# Nanobody variants against a putative membrane protein from Actinomadura

Target, a putative Actinomadura membrane protein or possibly one domain of it: MPLLRTGGLLLAATGAAHFVAPKMFESISKAGFPNDTETWIRRNGATELALGLGMTFARTRKAALVGTGVYTAWLGARVAYHRQNAA

Starting nanobody, numbered sequentially along the chain: QVQLVESGGGSVQAGGSLRLSCAASGSTEDISIMGWFRQAPGKEREGVAALLIRLGLPYYANSVKGRFTVSLDNAKNTVYLQMNSLKPEDTALYYCAALSVSVYEDDSYRITVYWGQGTQVTVSA

Predicted structure:
């Protein structure tokens, strides 16, 4: 599955980038994590790294796809919640 | 295994423009992100702009949004940073970086960050 391998590598690289340049993720991360933003940058970076690598291995691909779906939905819910309550 | 060579730095007055280039050579097929960092004297290195290579998706630090543009020339394996409306606070040593993720047949992986030597940008008031 070339698309899942490519997507997995991109997600893993994005996760790793949280640790190389955490300040570049501050604005995006504040949208869903306005409190303890620095801690959540590291947590989400680690999560994305693990999910991305998991998608590149056949043994973990199904679990990583499910996890990515849950993680993405959770991120969306957090952003929606904090946009409503920012006012 | 990957070499990054920056160019295009120099001196300019505030409001001016510069274009930085970063040529990548070697084993570049596993590079997922290329980007730019800067370090001013007495300050920590900070991220400026990045590009997810295969999606062409850019990211920018808030201090440079709307003024800087990162782009890629696939044919030359070269990432550019177009810097417009430069300010004295943009003065720094600018570094190119590349983030590589390699996955091997035995399900092992390697994550590597490559750095260039840096190119100086000086913006006078």
């Amino acid at each position: 599955m070339p698309l899942l391998r490519t997507g997995g590598l991109l997600l893993a690289a994005t996760g790793a980038a949280h640790f190389v340049a955490p300040k570049m993720f501050e604005s995006i991360s504040k949208a869903g994590f306005p409190n303890d933003t620095e801690t959540w940058i590291r947590r989400n970076g680690a999560t994305e790294l693990a999910l991305g690598l998991g998608m590149t291995f056949a043994r973990t691909r199904k679990a990583a796809l499910v996890g990515t779906g849950v993680y993405t939905a959770w991120l969306g819910a957090r952003v929606a919640y904090h946009r409503q309550n920012a006012a | 295994q990957v070499q990054l060579v920056e160019s295009g730095g120099g001196s300019v007055q505030a409001g001016g423009s510069l274009r930085l280039s970063c040529a990548a050579s070697g084993s570049t097929e596993d590079i997922s992100i290329m980007g730019w960092f800067r370090q001013a004297p007495g300050k920590e290195r900070e991220g400026v702009a990045a590009l997810l290579i295969r999606l062409g998706l850019p990211y920018y630090a808030n201090s440079v949004k709307g003024r800087f543009t990162v782009s890629l020339d696939n044919a030359k394996n070269t990432v550019y940073l177009q810097m417009n409306s430069l300010k004295p606070e943009d003065t720094a040593l600018y570094y190119c970086a590349a983030l590589s993720v390699s996955v091997y047949e035995d399900d092992s992986y390697r994550i590597t960050v490559y750095w260039g030597q840096g190119t100086q940008v000086t913006v006078s008031a």

All structures and outcomes here are computed rather than measured, with the effect of each replacement judged from a model's assessment of the predicted interface.

## S32P, R54Q and V103F

With S32P in CDR1, R54Q in CDR2 and V103F in CDR3, predicted binding is much weaker than for the starting design, which remains the incumbent. Originally, binder S32 grazes target L9, L10 and A13, while binder R54 lies against target T6 and L10. Binder V103 rests on target T56 and F57, and its backbone hydrogen-bonds to target R5. The model cannot place the variant reliably. Proline may strain CDR1, or phenylalanine may crowd the valine's site, but the effects cannot be separated.

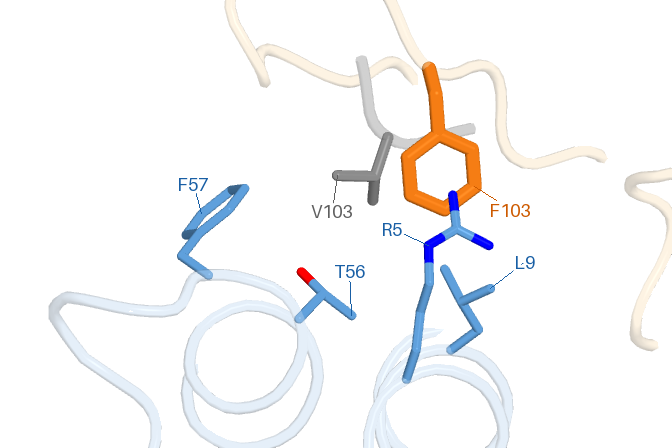
V103F, overlaid on the earlier design's pose near target R5, L9, T56 and F57, with the old side chain gray, the new one orange and target residues blue. The close-ups each come from a single predicted structure, whose polar contacts are dashed; some don't hold up in repeat predictions, and the text doesn't count them.

## L55M, S108G and I111S

The variant combining L55M in CDR2 with S108G and I111S in CDR3 is far less likely to bind, by the model, and is dropped. In the incumbent, binder L55 meets target L10, binder S108 brushes target F57, and binder I111 covers target A16 and L49. No dependable complex emerges for the variant. A small, polar serine at 111 would give up hydrophobic contact, although the other replacements may also contribute.

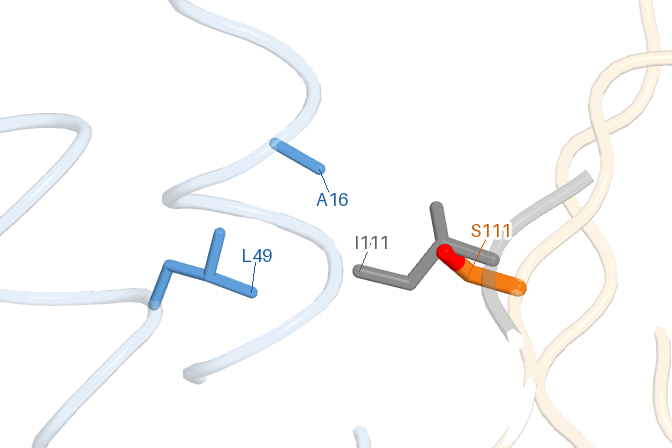
I111S, overlaid on the earlier design's pose near target A16 and L49.

## D107G

D107G in CDR3 is predicted to bind much worse, so the starting design stays. Binder D107 leans against target F57, whereas the glycine variant has no trustworthy placement. Removing the side chain probably costs that contact and may also make the loop too flexible.

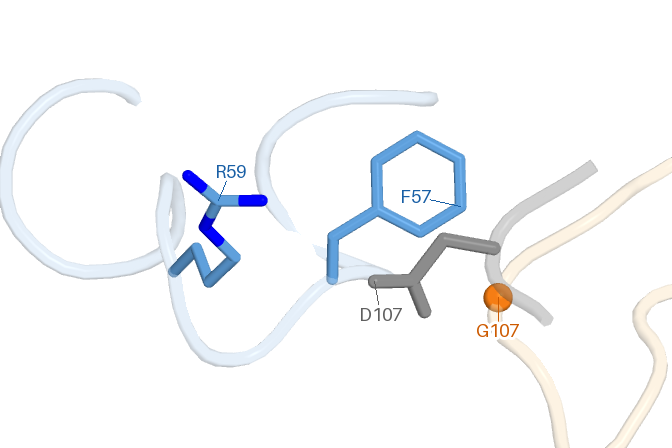
D107G, overlaid on the earlier design's pose near target F57 and R59.

## R54K

Predicted binding is stronger with R54K in CDR2, and this variant becomes the incumbent. The arginine touches target T6 and L10, while the lysine keeps only L10. Its slimmer tip may fit more easily beside the leucine while preserving the positive charge, but the contacts alone do not explain the gain.

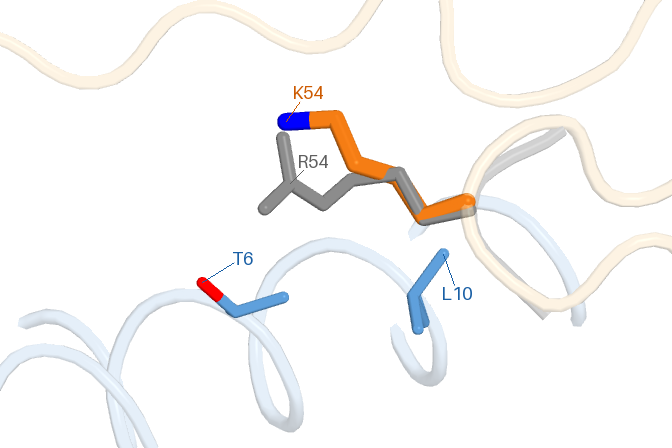
R54K beside target T6 and L10.

## L52Q, L99A and D107L

Combining L52Q in CDR2 with L99A and D107L in CDR3 makes binding far less likely, by the model, and none is kept. In the incumbent, binder L52 contacts target L10, binder L99 spans target A13, A16 and A17, and binder D107 meets target F57. The variant's placement is uncertain. It makes one hydrophobic contact residue polar, shortens another and removes a charge, and any of these could be responsible.

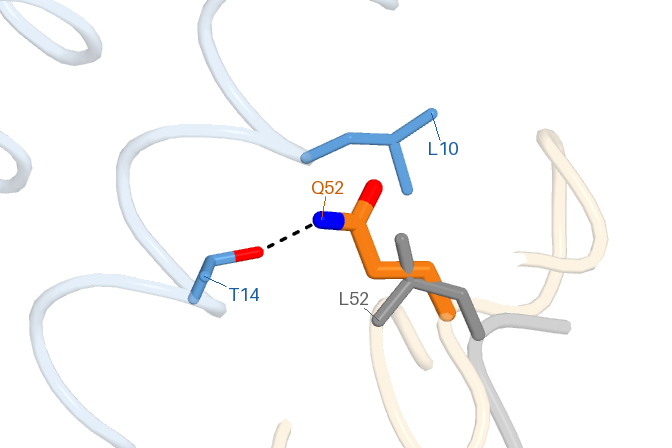
L52Q beside target L10 and T14.

## Y109H

The CDR3 replacement Y109H is predicted to bind far worse and is discarded. Binder Y109 lays its ring against target L53, and with histidine the model settles on no convincing arrangement. The smaller, more polar ring is probably a poor partner for a leucine side chain.

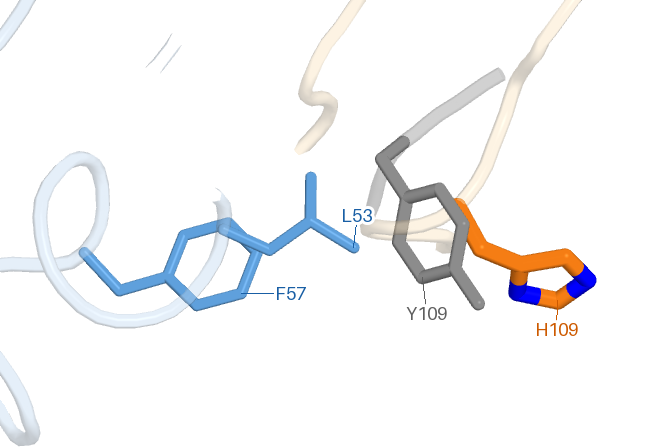
Y109H, overlaid on the earlier design's pose near target L53 and F57.

## D107E

D107E in CDR3 strengthens predicted binding and joins K54 in the incumbent. Like the aspartate, the glutamate rests against target F57, but it also forms a salt bridge with target R59. The extra methylene probably lets the carboxylate reach the arginine without sacrificing the contact that glycine could not supply.

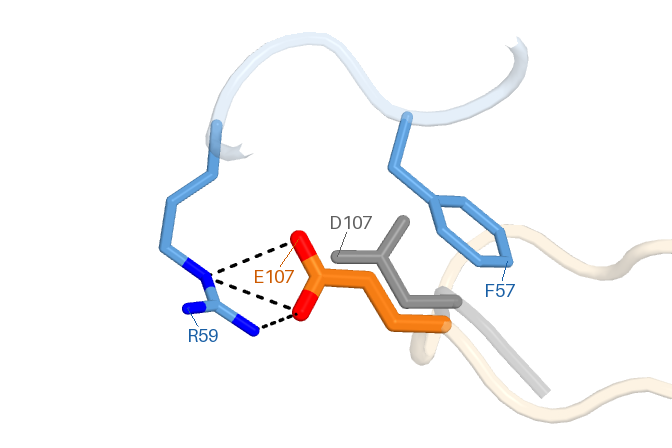
D107E beside target F57 and R59.

## Y109F

With Y109F in CDR3, predicted binding is essentially unchanged, and the incumbent keeps its tyrosine. Both side chains sit against target L53. Together with the histidine result, this suggests that a large, mostly nonpolar ring matters here and that the hydroxyl is dispensable.

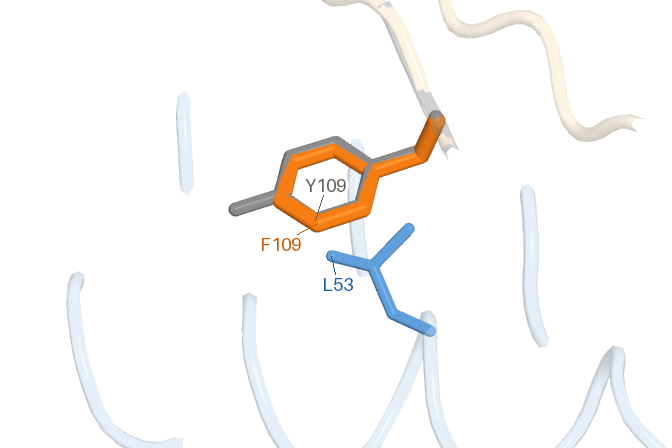
Y109F beside target L53.

## S32N

The S32N variant, altered in CDR1, is about as likely to bind as the incumbent, by the model, and is not adopted. The serine only skims target L9, L10 and A13. Asparagine sits more firmly on A13, and binder V101 gains contact with target A12, yet these additions bring no evident benefit.

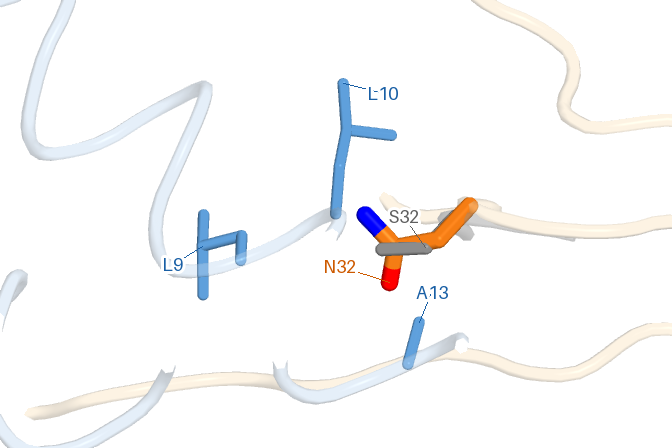
S32N beside target L9, L10 and A13.

## S32T, L99I and Y109V

Predicted binding is much weaker when S32T in CDR1 accompanies L99I and Y109V in CDR3, so the incumbent stands. The variant cannot be positioned with confidence. Beyond altering the light contact at binder position 32, it reshapes the leucine covering target A13, A16 and A17 and removes the ring next to target L53. Losing that ring is a plausible cause, given Y109H, but this variant does not isolate it.

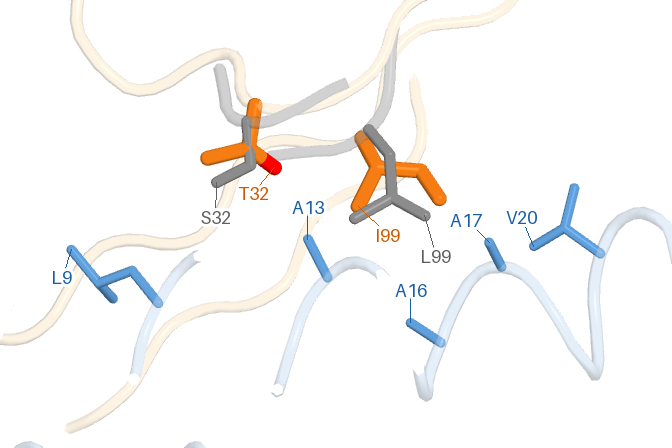
L99I and S32T beside target L9, A13, A16, A17 and V20.

## S102R

S102R in CDR3 leaves predicted binding about where it was and is not carried forward. Neither serine nor arginine makes a persistent contact with the target, which probably explains why so large a change in size and charge is tolerated.

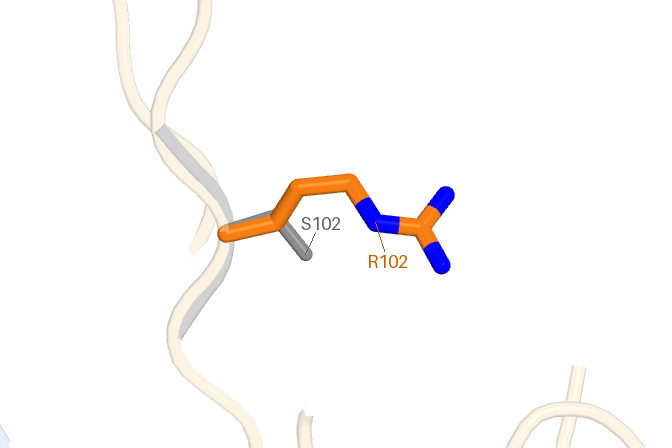
S102R, with no target residue close enough to be drawn.

## I33P

With I33P in CDR1, the nanobody is predicted to bind much worse, and the isoleucine stays. Binder I33 sits against target A13, whereas proline only grazes A13 and A17, and binder L55 loses target L10. New contacts appear from binder A50 to target M24 and from binder Y59 to target F25, along with a hydrogen bond from binder K65 to target S27, but they do not compensate. Proline's short reach and constrained backbone may loosen the fit against the target helix.

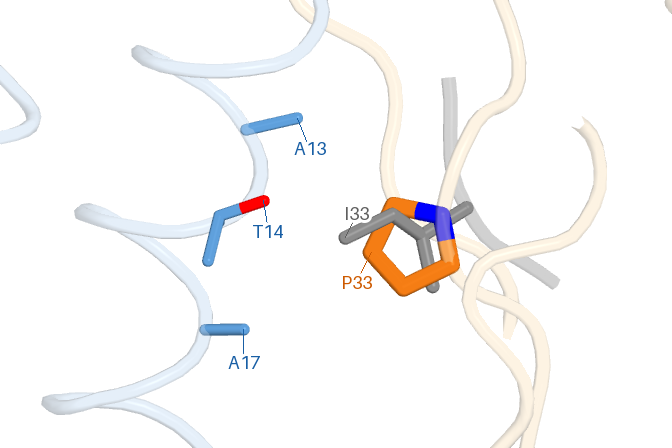
I33P beside target A13, T14 and A17.

## S108F

The CDR3 variant S108F is less likely to bind, by the model, and is set aside. The serine lightly touches target F57, while the phenylalanine finds no lasting partner on the target. The bulky ring may disturb the loop between binder E107 and Y109, though the contacts do not establish this.

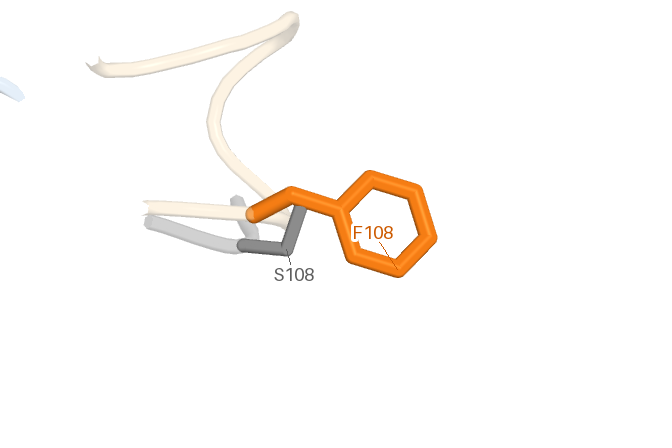
S108F, with no target residue close enough to be drawn.

## S32A

Predicted binding holds steady with S32A in CDR1, and the incumbent is retained. The serine's glancing contacts with target L9, L10 and A13 shrink to a light touch on A13. As with asparagine, the result suggests that the serine hydroxyl contributes little.

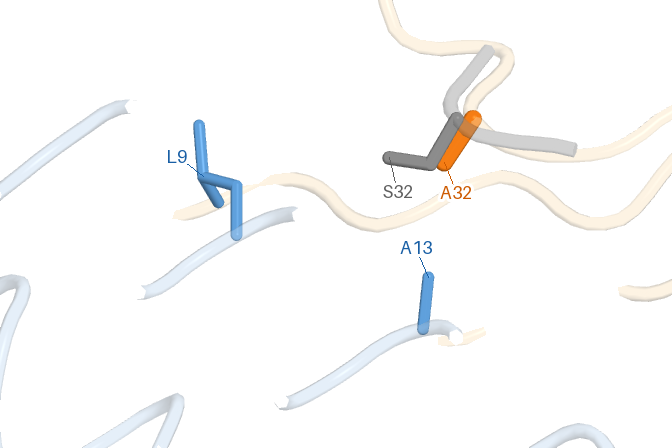
S32A beside target L9 and A13.

## L55I, V103P and Y109L

Together, L55I in CDR2 and V103P and Y109L in CDR3 are predicted to bind far worse, leaving the incumbent in place. There, binder L55 meets target L10, binder V103 nestles against target L9, T56 and F57, and binder Y109 covers target L53. The model finds no reliable fit for the variant. Proline could distort CDR3 and leucine lacks the flat ring, but no single replacement can be blamed.

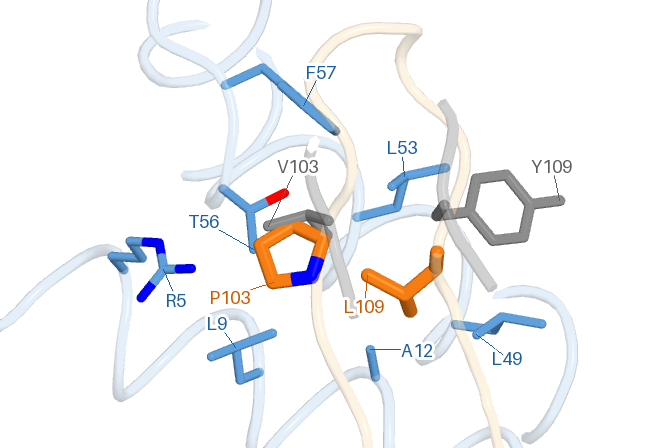
V103P and Y109L beside target R5, L9, A12, L49, L53, T56 and F57.

## S32N, I33M and L55I

With S32N and I33M in CDR1 and L55I in CDR2, predicted binding is stronger, and this variant becomes the incumbent. Binder N32 settles onto target A13, and the contact at binder position 33 moves from target A13 to A17. Binder I55 only brushes target L10, which the leucine met more fully.

Elsewhere, framework E46 gains contact and a salt bridge with target K23, binder A50 reaches target M24, and binder L99 loses target A17. The flexible methionine may allow a small shift along the helix. S32N alone made no clear difference, so the gain probably involves the other replacements or the combination.

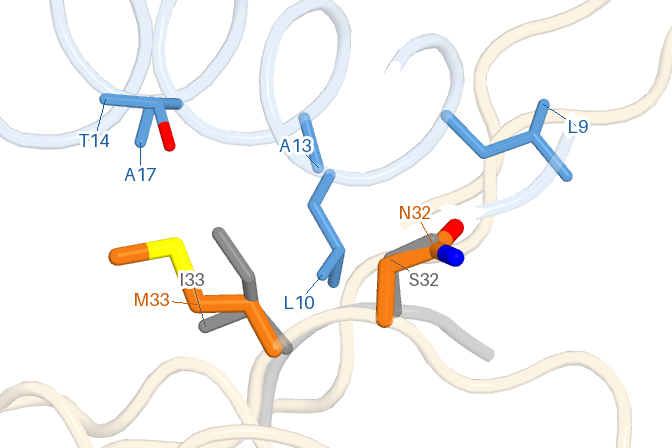
I33M and S32N beside target L9, L10, A13, T14 and A17.

## Final design

The best design overall carries S32N, I33M, R54K, L55I and D107E. It is predicted to bind much better than the starting nanobody, and its interface is modelled with confidence.

Final sequence: QVQLVESGGGSVQAGGSLRLSCAASGSTEDINMMGWFRQAPGKEREGVAALLIKIGLPYYANSVKGRFTVSLDNAKNTVYLQMNSLKPEDTALYYCAALSVSVYEDESYRITVYWGQGTQVTVSA

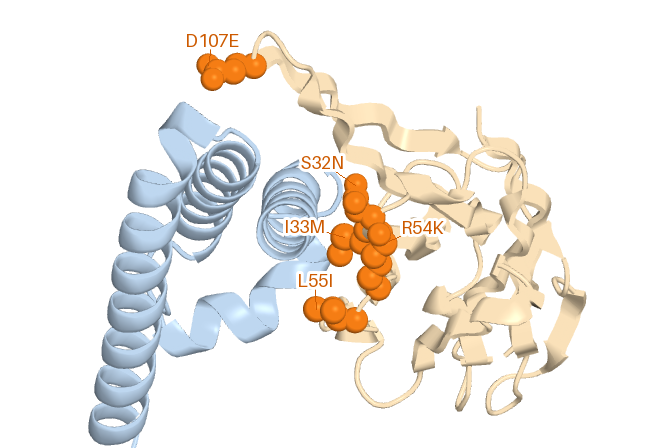
The whole final complex, with the target pale blue, the binder pale orange and side chains that differ from the start shown as orange spheres.

## What the predictions favor against this target

The predictions favor hydrophobic coverage of a largely helical surface rich in alanine and leucine. Binder L99, V101, V103 and I111 cover target L9, A12, A13, A16, L49, T56 and F57, while binder N32 and M33 meet target A13 and A17. Binder F37, A50 and Y59 extend the interface over target V20, A21, M24, F25 and I28. Most of these positions were never varied alone, so their preferences are inferred mainly from contacts.

Single replacements give firmer guidance. Binder position 107 favors an acidic side chain long enough to reach target R59 while touching F57. Position 109 favors tyrosine or phenylalanine against target L53, and position 54 favors lysine over arginine beside target L10. Framework E46 and K65 add polar links to target K23 and S27.

Binder position 32 accepts serine, alanine or asparagine, and position 102 tolerates arginine. The predictions argue against proline at 33, glycine at 107, phenylalanine at 108 and histidine at 109.